# Side-chain substitutions at the interface between an antibody Fv and a streptococcal bacteriocin immunity protein

The binder, an antibody Fv, covered a largely helical surface of a bacteriocin immunity protein from an unclassified Streptococcus. Aromatic and aliphatic side chains lay there among polar and charged ones. Every statement about binding was inferred from predicted structures, and nothing was measured.

Target sequence: MMNYEKMITDVLNDPEVKQNQQLHTLFSKSLSRYLKNHDRTEIAYLVNDISYYLILNNYIAPKIVLDFATKTQKELHRLRGLGSALDMLATSILGFVIKEKVK

Starting heavy and light chains: VH: DVQLVESGGGLVQPGGSRKLSCSASGFTFSDSAMHWVRQAPEKGLEWVAYISPRSSLIYYADTVKGRFTISRDDPKNTLFLQMTSLRSEDTAMYYCVRYYYSSPNSIDIFWGQGTTLTVSS VL: DIVMTQATSSVPVTPGESVSISCRSSKSLLYSNGNTALYWFLQRPGQSPQLLIYRGSTRASGVPDRFSGSGSGTAFTLTISRLEAEDVGVYYCMQMYQFPYTFGAGTKLELK

Modelled complex:
Amino acid sequence: MMNYEKMITDVLNDPEVKQNQQLHTLFSKSLSRYLKNHDRTEIAYLVNDISYYLILNNYIAPKIVLDFATKTQKELHRLRGLGSALDMLATSILGFVIKEKVK
Amino acid sequence: DVQLVESGGGLVQPGGSRKLSCSASGFTFSDSAMHWVRQAPEKGLEWVAYISPRSSLIYYADTVKGRFTISRDDPKNTLFLQMTSLRSEDTAMYYCVRYYYSSPNSIDIFWGQGTTLTVSS
Amino acid sequence: DIVMTQATSSVPVTPGESVSISCRSSKSLLYSNGNTALYWFLQRPGQSPQLLIYRGSTRASGVPDRFSGSGSGTAFTLTISRLEAEDVGVYYCMQMYQFPYTFGAGTKLELK
């Protein structure tokens, strides 16, 4: 069972993320919204937003951010009722970036 | 068919304000990243602003930063550009633009018909 | 900002000929994965711009194969073989390597 509060907090404390205002803002706002109702659709939206960030930033992001997005995407796909909150293009972007990094 | 229809242009005085609208149809607007691009006869094409789905990422060209605000109303399928402190160099045809990725490597770009803004005393 | 330069502003053309349009960028547009963040648009008279080529050399959907893009790094070429009258208009290159996205000034193709 994933602890999204802790996972997002770990990302926010990462040195590379602290130096990246775009990513730090995305994760901070997502955490704030998530903590209001513990609504996991906010986490799906964060995964989508990371993919939009990747498009805009040459498909490059800190490793901790990519690891977060990958783990979270897999968990959300396993949980029925949350799949509709994941953007199909955003999911494809994450898969593309992970495959290219492995090469 | 994808349709993007801009409106709200016209003549304004320097220092004035204007809000442009773009009505979208033929695609899922709430899932699309949107751009504003403008075209002036002497300056050509200039990218102006970007907004992601759910407005989570927003970026501006330096030439408009602090004066223009991009926003969206997803239930109404409408993109906006609120412009303030207008200058003569803002005179242009303004296009609403949708970038569509059918995959990470397959892109289409759809442009509206444009709306003309003229900033003149 | 990345400056996109199209040195030629206008080219008179005749249907049937081959034409090349050049574009240079002030910084390499090559991603680490080998893709090039260079795009070509055509704006026909009285129309909005339309995408012709993305990622340096890939034709957009519905674009005839007489249009081809080449080059890498900082120098790019759009080639139109067997030009048709409908191909007249202004051709723009654009980079999407980094914000702000920037366009070249355009190269106009006109019938002689």
């Amino acid at each position: 069972m994933m602890n999204y509060e802790k996972m997002i907090t770990d990302v926010l404390n990462d040195p590379e993320v602290k130096q990246n205002q775009q990513l730090h803002t995305l994760f901070s706002k997502s955490l704030s919204r998530y903590l209001k109702n513990h609504d996991r659709t906010e986490i799906a939206y964060l995964v989508n937003d990371i993919s939009y960030y990747l498009i805009l930033n040459n498909y490059i992001a800190p490793k901790i951010v990519l690891d977060f997005a990958t783990k979270t995407q897999k968990e959300l796909h396993r949980l029925r009722g949350l799949g509709s909150a994941l953007d199909m293009l955003a999911t494809s972007i994450l898969g593309f970036v992970i495959k290219e990094k492995v090469k | 068919d994808v349709q993007l229809v801009e409106s709200g242009g016209g003549l304004v005085q320097p220092g004035g304000s204007r809000k442009l609208s773009c009505s979208a149809s033929g695609f899922t607007f709430s899932d699309s990243a949107m751009h504003w691009v403008r075209q002036a006869p002497e300056k050509g094409l200039e990218w102006v602003a970007y907004i992601s789905p759910r407005s989570s990422l927003i970026y501006y060209a330096d030439t408009v930063k602090g004066r223009f605000t991009i926003s969206r109303d997803d239930p109404k399928n409408t993109l906006f550009l609120q412009m303030t402190s207008l200058r003569s160099e803002d005179t242009a045809m303004y296009y609403c633009v949708r970038y569509y990725y059918s995959s990470p490597n397959s892109i289409d770009i759809f442009w509206g018909q444009g709306t003309t803004l003229t900033v003149s005393s | 900002d990345i400056v996109m330069t199209q040195a030629t502003s206008s080219v008179p053309v005749t249907p049937g000929e081959s034409v090349s349009i050049s574009c240079r960028s002030s910084k390499s547009l090559l991603y680490s994965n080998g893709n090039t963040a260079l795009y070509w648009f055509l704006q026909r008279p009285g129309q909005s711009p339309q995408l012709l080529i993305y990622r340096g050399s890939t034709r957009a959907s519905g674009v005839p194969d007489r249009f081809s893009g080449s080059g890498s790094g900082t120098a790019f070429t759009l080639t139109i073989s067997r030009l048709e009258a409908e191909d007249v208009g202004v051709y723009y290159c654009m980079q999407m390597y980094q914000f702000p996205y920037t366009f070249g000034a355009g190269t106009k193709l006109e019938l002689k």

Numbering runs sequentially along each chain. Initially, heavy-chain CDR-H2 lay against target Tyr52, Tyr53 and Leu56, reaching out to Gln22, Leu26, Tyr45 and Asp49. CDR-H3 covered target Ile55, Leu89, Ile93 and Phe96, and the light chain met Leu56 and Asn58. Each mutant was made from the current lead and compared with it.

## The surface around target Asp49 and Tyr52

Heavy-chain S56L gave a binder predicted to be far looser than the starting design. Ser56 had hydrogen-bonded to target Asp49, whereas the mutant could not be placed reliably on the target. Leucine is larger and has no hydroxyl, so it may have crowded the carboxylate while depriving it of a partner.

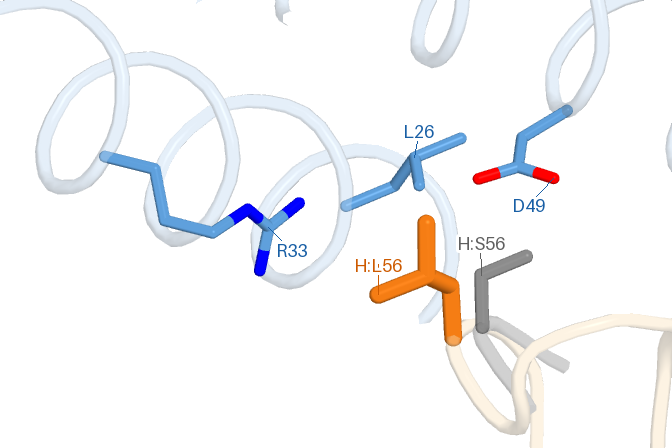
Heavy-chain S56L near target Leu26, Arg33 and Asp49, with the old side chain in gray, the new one in orange and target residues in blue. The close-ups each come from a single predicted structure, whose polar contacts are dashed; the discussion ignores those that don't recur across predictions.

With heavy-chain A33V, predicted engagement intensified. Ala33 had made no consistent contact, but valine reached target Tyr52 and Leu56, probably filling a small hydrophobic gap. Heavy-chain Tyr50 replaced heavy-chain Tyr59 as the hydrogen-bond partner of target Gln22, and light-chain Tyr101 gained a bond to the target Leu56 backbone. This mutant became the current lead.

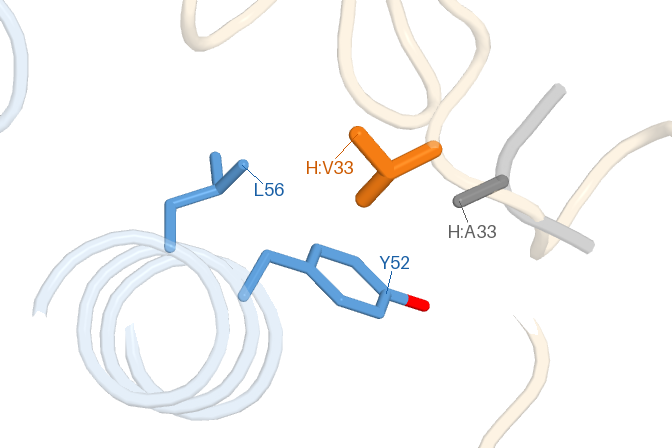
Heavy-chain A33V with target Tyr52 and Leu56.

The heavy-chain S52F mutant was predicted to bind more strongly. Serine had touched only target Tyr52, while the phenyl ring also met Leu26, Asp49, Tyr53 and Leu56, suggesting that this mostly nonpolar patch suited a broad, flat side chain. Heavy-chain Leu57 lost contact with both target tyrosines, but new backbone hydrogen bonds formed, including one from heavy-chain Ser55 to target Lys29. The substitution was carried forward.

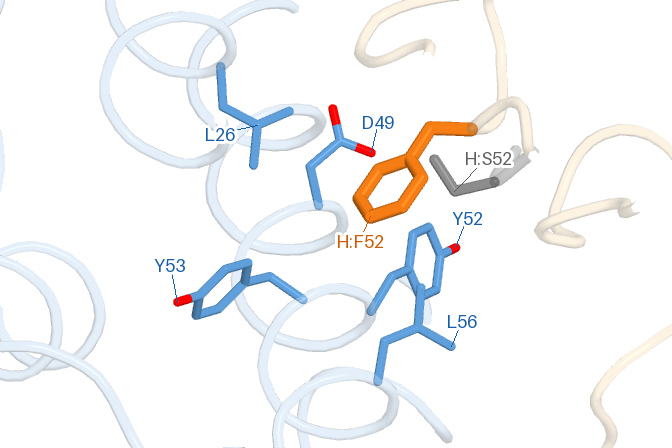
Heavy-chain S52F with target Leu26, Asp49, Tyr52, Tyr53 and Leu56.

## The Leu26 flank and the light-chain edge

Evaluation of heavy-chain L57I predicted a looser binder than the current lead. Leucine had rested against target Gln22, Thr25 and Leu26. Isoleucine lost Thr25, and heavy-chain Phe52 lost Leu26. Branching closer to the backbone may have fitted less well in this background, and the lead was unchanged.

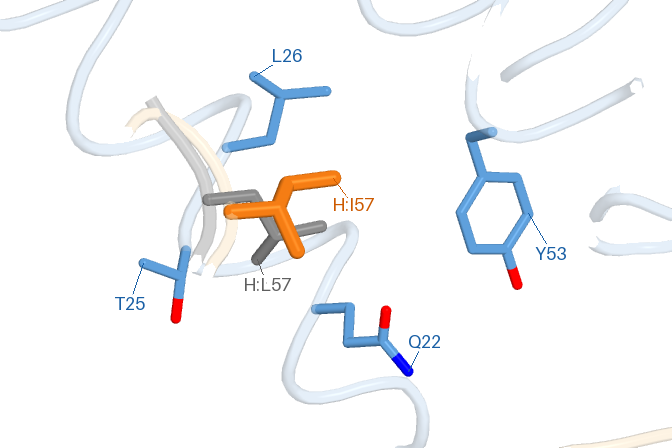
Heavy-chain L57I with target Gln22, Thr25, Leu26 and Tyr53.

Under light-chain Y101R, modelled engagement remained about steady. Arginine made the same hydrogen bond to the target Leu56 backbone as tyrosine, suggesting that a donor with enough reach could stand in for the ring. Small contact changes elsewhere had no evident net effect, and the lead was retained.

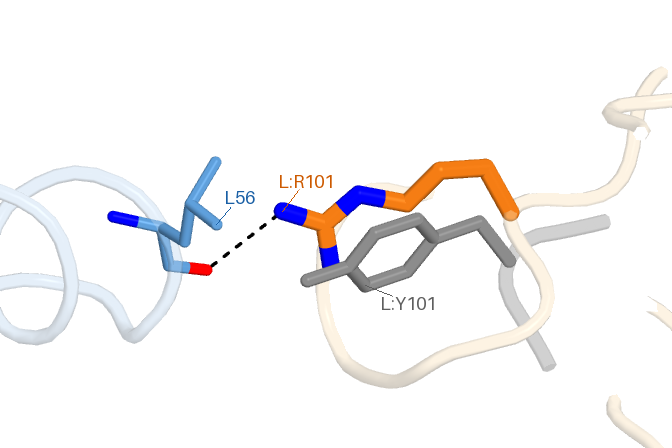
Light-chain Y101R with target Leu56.

The mutant combining heavy-chain L57I with light-chain Y31L and Y101R was predicted to bind more strongly. Ile57 again lost target Thr25, Arg101 kept the backbone bond, and Leu31 held target Asn58 but gave up Ile60. Heavy-chain Val33, Tyr59 and Pro104 gained contacts with target Leu56, Gln22 and Ser92, respectively, while others were lost.

The contacts did not clearly explain this result. Neither L57I nor Y101R had helped alone, but Y31L was never isolated, so its own effect could not be separated from that of the combination. All three entered the current lead.

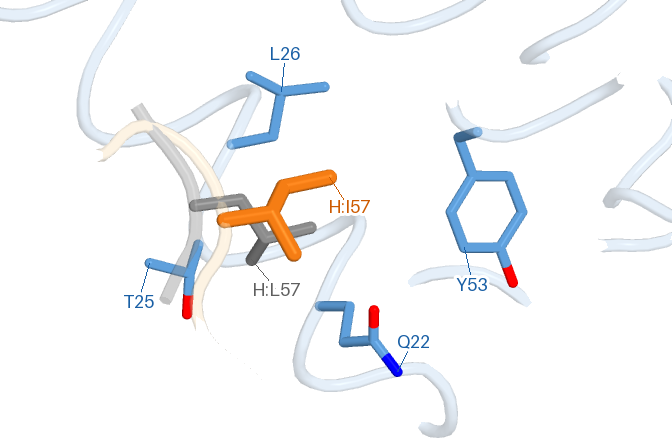
Heavy-chain L57I with target Gln22, Thr25, Leu26 and Tyr53.

## CDR-H2 and its neighbours along the target helices

Heavy-chain R54L, I57F and Y101F together gave a binder predicted to be much looser. In the lead, Arg54 formed a salt bridge with target Glu42 and lay against Tyr45, close to the like charge of Arg33. Leucine kept only Tyr45. Phe57 exchanged target Gln22 for Thr25, Phe101 held Ile55 but lost Leu89, and the binder shifted on the target. No single cause could be assigned, and the mutant was dropped.

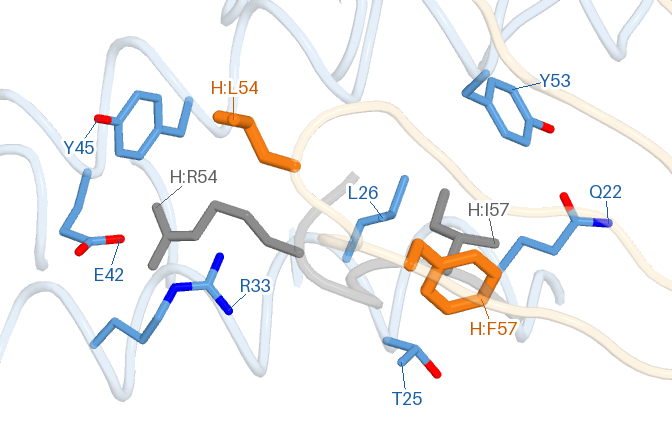
Heavy-chain I57F and R54L with target Gln22, Thr25, Leu26, Arg33, Glu42, Tyr45 and Tyr53.

With heavy-chain Y50N and S55E plus light-chain F99S, predicted engagement faded sharply. Asn50 lost the tyrosine's hydrogen bond to target Gln22, and Ser99 only grazed Asn57 where phenylalanine had covered Leu56. Glu55 preserved the backbone bond to target Lys29. The two shortened side chains were plausible causes, although neither was tested separately. The lead stood.

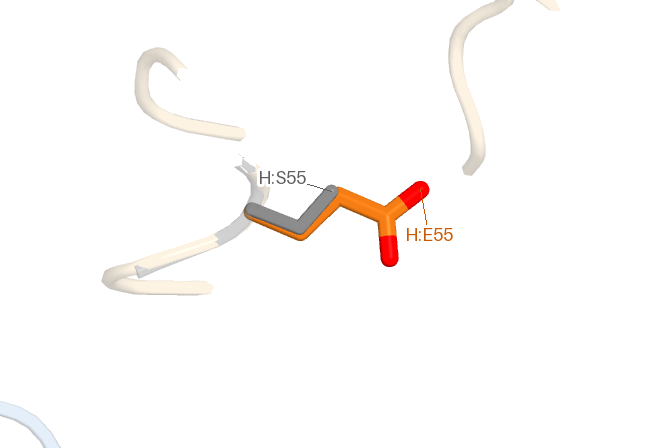
Heavy-chain S55E, with no target residue near enough to be drawn.

The mutant carrying heavy-chain F52W and Y99V with light-chain L31F was expected to bind far less strongly. Trp52 kept the phenylalanine's partners and added target Leu26, and Phe31 added Ile60. However, Val99 lost the tyrosine's contact with target Leu56, and the bond from heavy-chain Ser55 to Lys29 disappeared. The larger rings may have strained the fit, or uncovering Leu56 may have outweighed their gains. None was adopted.

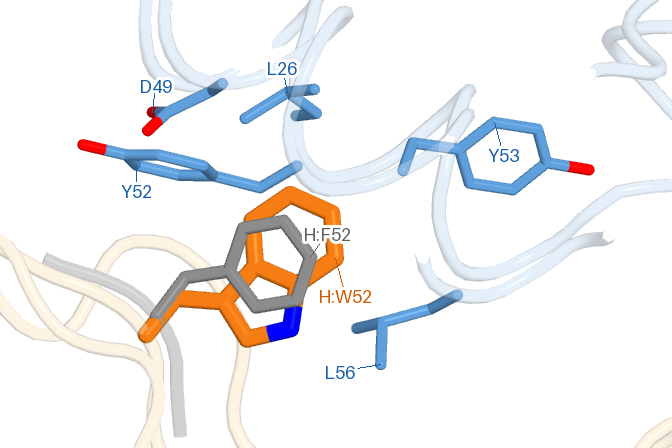
Heavy-chain F52W with target Leu26, Asp49, Tyr52, Tyr53 and Leu56.

Evaluated alone, heavy-chain R54W was predicted to give a far looser binder. Tryptophan kept target Tyr45 and reached Leu86, but the Glu42 salt bridge and the neighbouring bond to Lys29 were lost. Extra hydrophobic contact apparently could not replace the charge pair, even with the potential repulsion from target Arg33 removed. Arginine was retained.

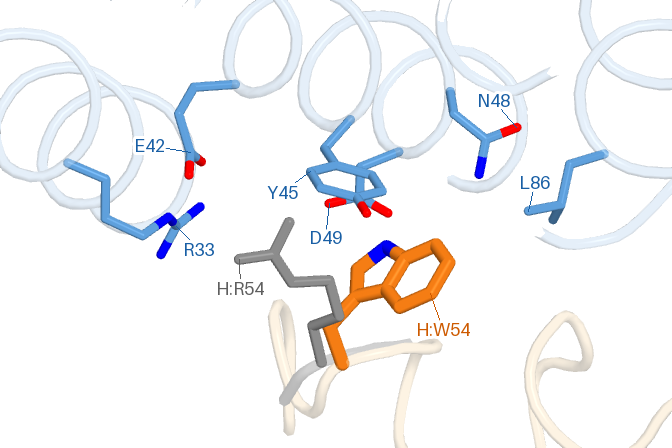
Heavy-chain R54W with target Arg33, Glu42, Tyr45, Asn48, Asp49 and Leu86.

For heavy-chain F52L, S55H and Y59F together, modelled engagement fell steeply. Leu52 held target Asp49 and Tyr52 but lost Tyr53 and Leu56. His55 merely brushed target Lys29 in place of the backbone bond, while Phe59 stayed against Gln22 as tyrosine had. The changes at positions 52 and 55 were thus the likelier causes, and the lead was kept.

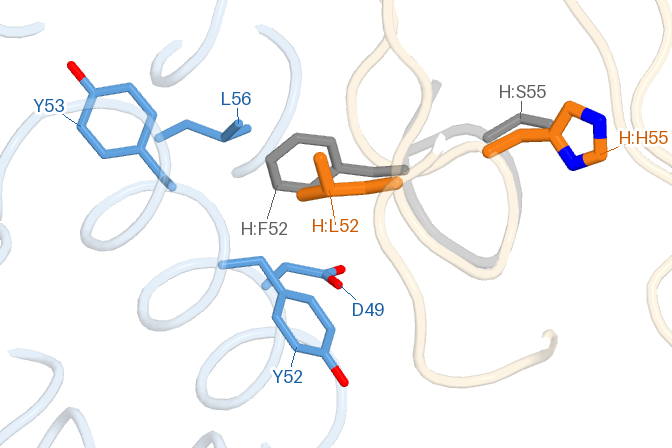
Heavy-chain F52L and S55H with target Asp49, Tyr52, Tyr53 and Leu56.

The heavy-chain F52L single mutant was predicted to bind less strongly. Leucine again missed target Tyr53 and Leu56, and the bond from heavy-chain Ser55 to Lys29 was lost as well. A smaller aliphatic group seemed unable to span the patch, so phenylalanine stayed. The decline was milder than in the preceding mutant, suggesting that S55H, Y59F or both had added to that loss.

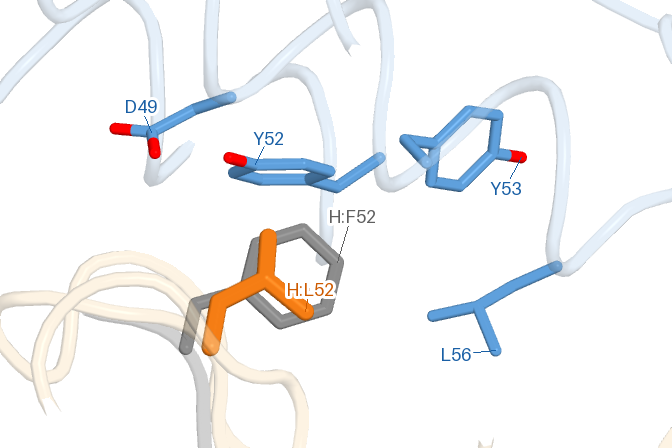
Heavy-chain F52L with target Asp49, Tyr52, Tyr53 and Leu56.

Combining heavy-chain P53G, R54E and Y101D gave a binder predicted to be far looser. No reliable binding arrangement emerged, so new contacts could not be assessed. The original residues had met target Tyr52 (Pro53), Glu42 and Tyr45 (Arg54), and Ile55 and Leu89 (Tyr101). Glycine may have loosened the loop, glutamate could have repelled Glu42, and aspartate would have suited the nonpolar patch poorly. The mutant was set aside.

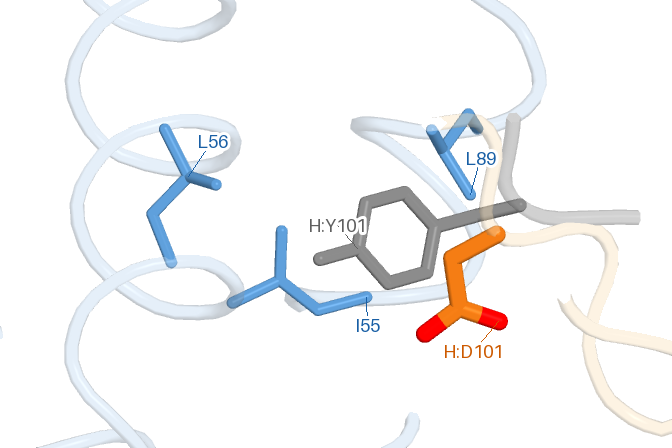
Heavy-chain Y101D, laid onto the pose of the earlier design, with target Ile55, Leu56 and Leu89.

With heavy-chain R54A, predicted engagement faded greatly. Alanine reached neither target Glu42 nor Tyr45, and the adjacent bond to Lys29 was again lost. Since both a small and a large neutral residue had fared poorly alone, the site probably needed arginine's combination of length and positive charge. The lead was unchanged.

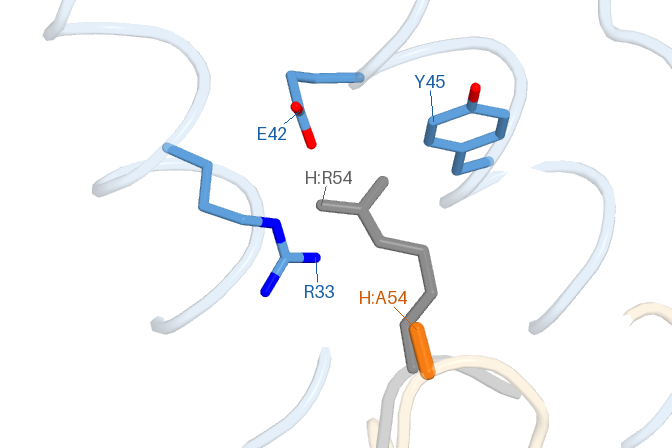
Heavy-chain R54A with target Arg33, Glu42 and Tyr45.

## The region between target Gln22 and Leu56

The mutant with heavy-chain Y50V and F52L plus light-chain L31F was expected to bind much less strongly. Val50 lost the hydrogen bond to target Gln22 and only skimmed Leu56. Leu52 lost target Asp49 and Tyr53, while Phe31 still met Asn58. Heavy-chain Val33 also lost both its partners, suggesting wider disruption than F52L had caused alone. The combination was not kept.

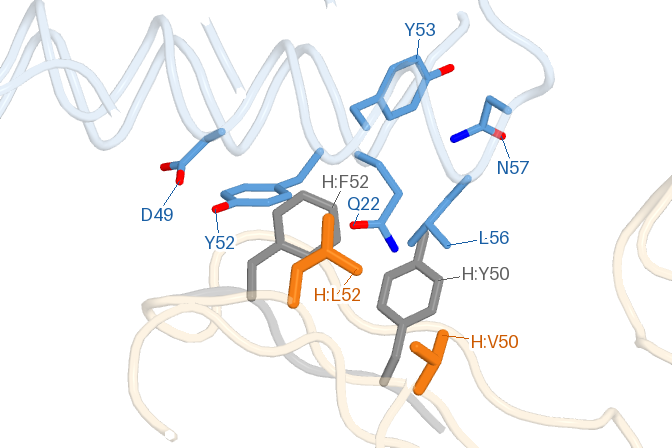
Heavy-chain F52L and Y50V with target Gln22, Asp49, Tyr52, Tyr53, Leu56 and Asn57.

Heavy-chain V33F produced a binder predicted to be far looser than the current lead. Phenylalanine touched target Tyr52 but lost the valine's contact with Leu56, and the bond from heavy-chain Ser55 to Lys29 disappeared. Together with the earlier alanine, this suggested a space that valine filled and an aromatic ring overfilled. Valine remained.

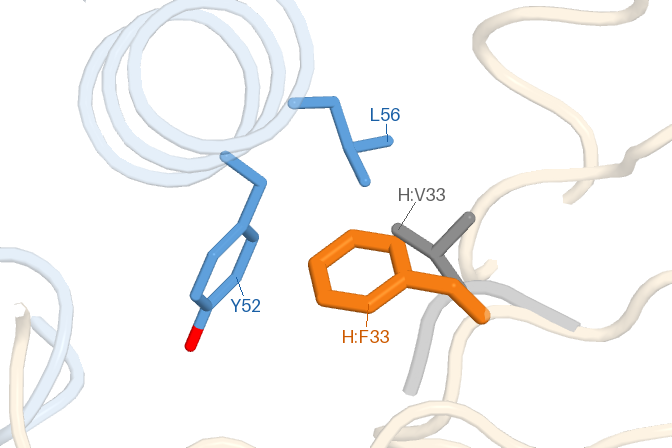
Heavy-chain V33F with target Tyr52 and Leu56.

Under heavy-chain Y50K, modelled engagement stayed about the same. Lysine preserved the hydrogen bond to target Gln22, and the heavy-chain Arg54 backbone gained one to Arg33. A long donor appeared sufficient here, consistent with the loss of the Gln22 bond in the mutants carrying asparagine or valine. The lead kept its tyrosine.

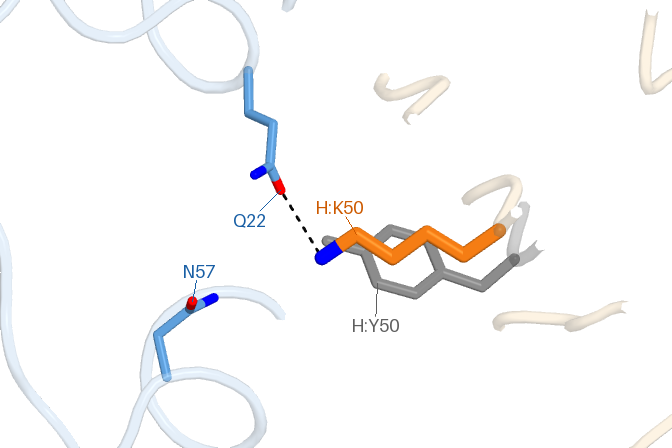
Heavy-chain Y50K with target Gln22 and Asn57.

## The complete interface

The best design carried heavy-chain A33V, S52F and L57I with light-chain Y31L and Y101R. It was predicted to bind far more strongly than the starting design, and its interface was modelled with confidence.

Final heavy and light chains: VH: DVQLVESGGGLVQPGGSRKLSCSASGFTFSDSVMHWVRQAPEKGLEWVAYIFPRSSIIYYADTVKGRFTISRDDPKNTLFLQMTSLRSEDTAMYYCVRYYYSSPNSIDIFWGQGTTLTVSS VL: DIVMTQATSSVPVTPGESVSISCRSSKSLLLSNGNTALYWFLQRPGQSPQLLIYRGSTRASGVPDRFSGSGSGTAFTLTISRLEAEDVGVYYCMQMYQFPRTFGAGTKLELK

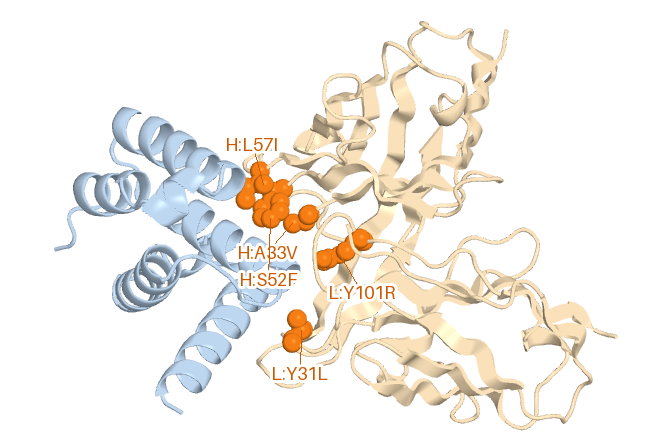
The whole final complex, with the target in pale blue, the binder in pale orange and side chains that differ from the start as orange spheres.

The predictions favored closely sized hydrophobic residues over target Tyr52, Tyr53 and Leu56: valine at heavy-chain 33 and phenylalanine at heavy-chain 52. Beside this core, they favored arginine at heavy-chain 54 for target Glu42 and Tyr45, and serine at heavy-chain 56 for Asp49. Long hydrogen-bond donors suited heavy-chain 50, facing target Gln22, and light-chain 101, facing the Leu56 backbone.

Heavy-chain Tyr99 and light-chain Phe99 also covered target Leu56, and heavy-chain Tyr101 covered Ile55 and Leu89, although these were changed only in combinations. Heavy-chain Pro104, against target Ser92, Ile93 and Phe96, was never varied. Heavy-chain Ile57 and light-chain Leu31 were supported only as part of their joint substitution with light-chain Arg101.

In the heavy chain, the predictions argued against a large ring at 33, a smaller side chain at 52, removal of the positive charge at 54 and hydrophobic bulk at 56. They also favored preserving the backbone bond from heavy-chain Ser55 to target Lys29, whose loss accompanied many of the weaker mutants.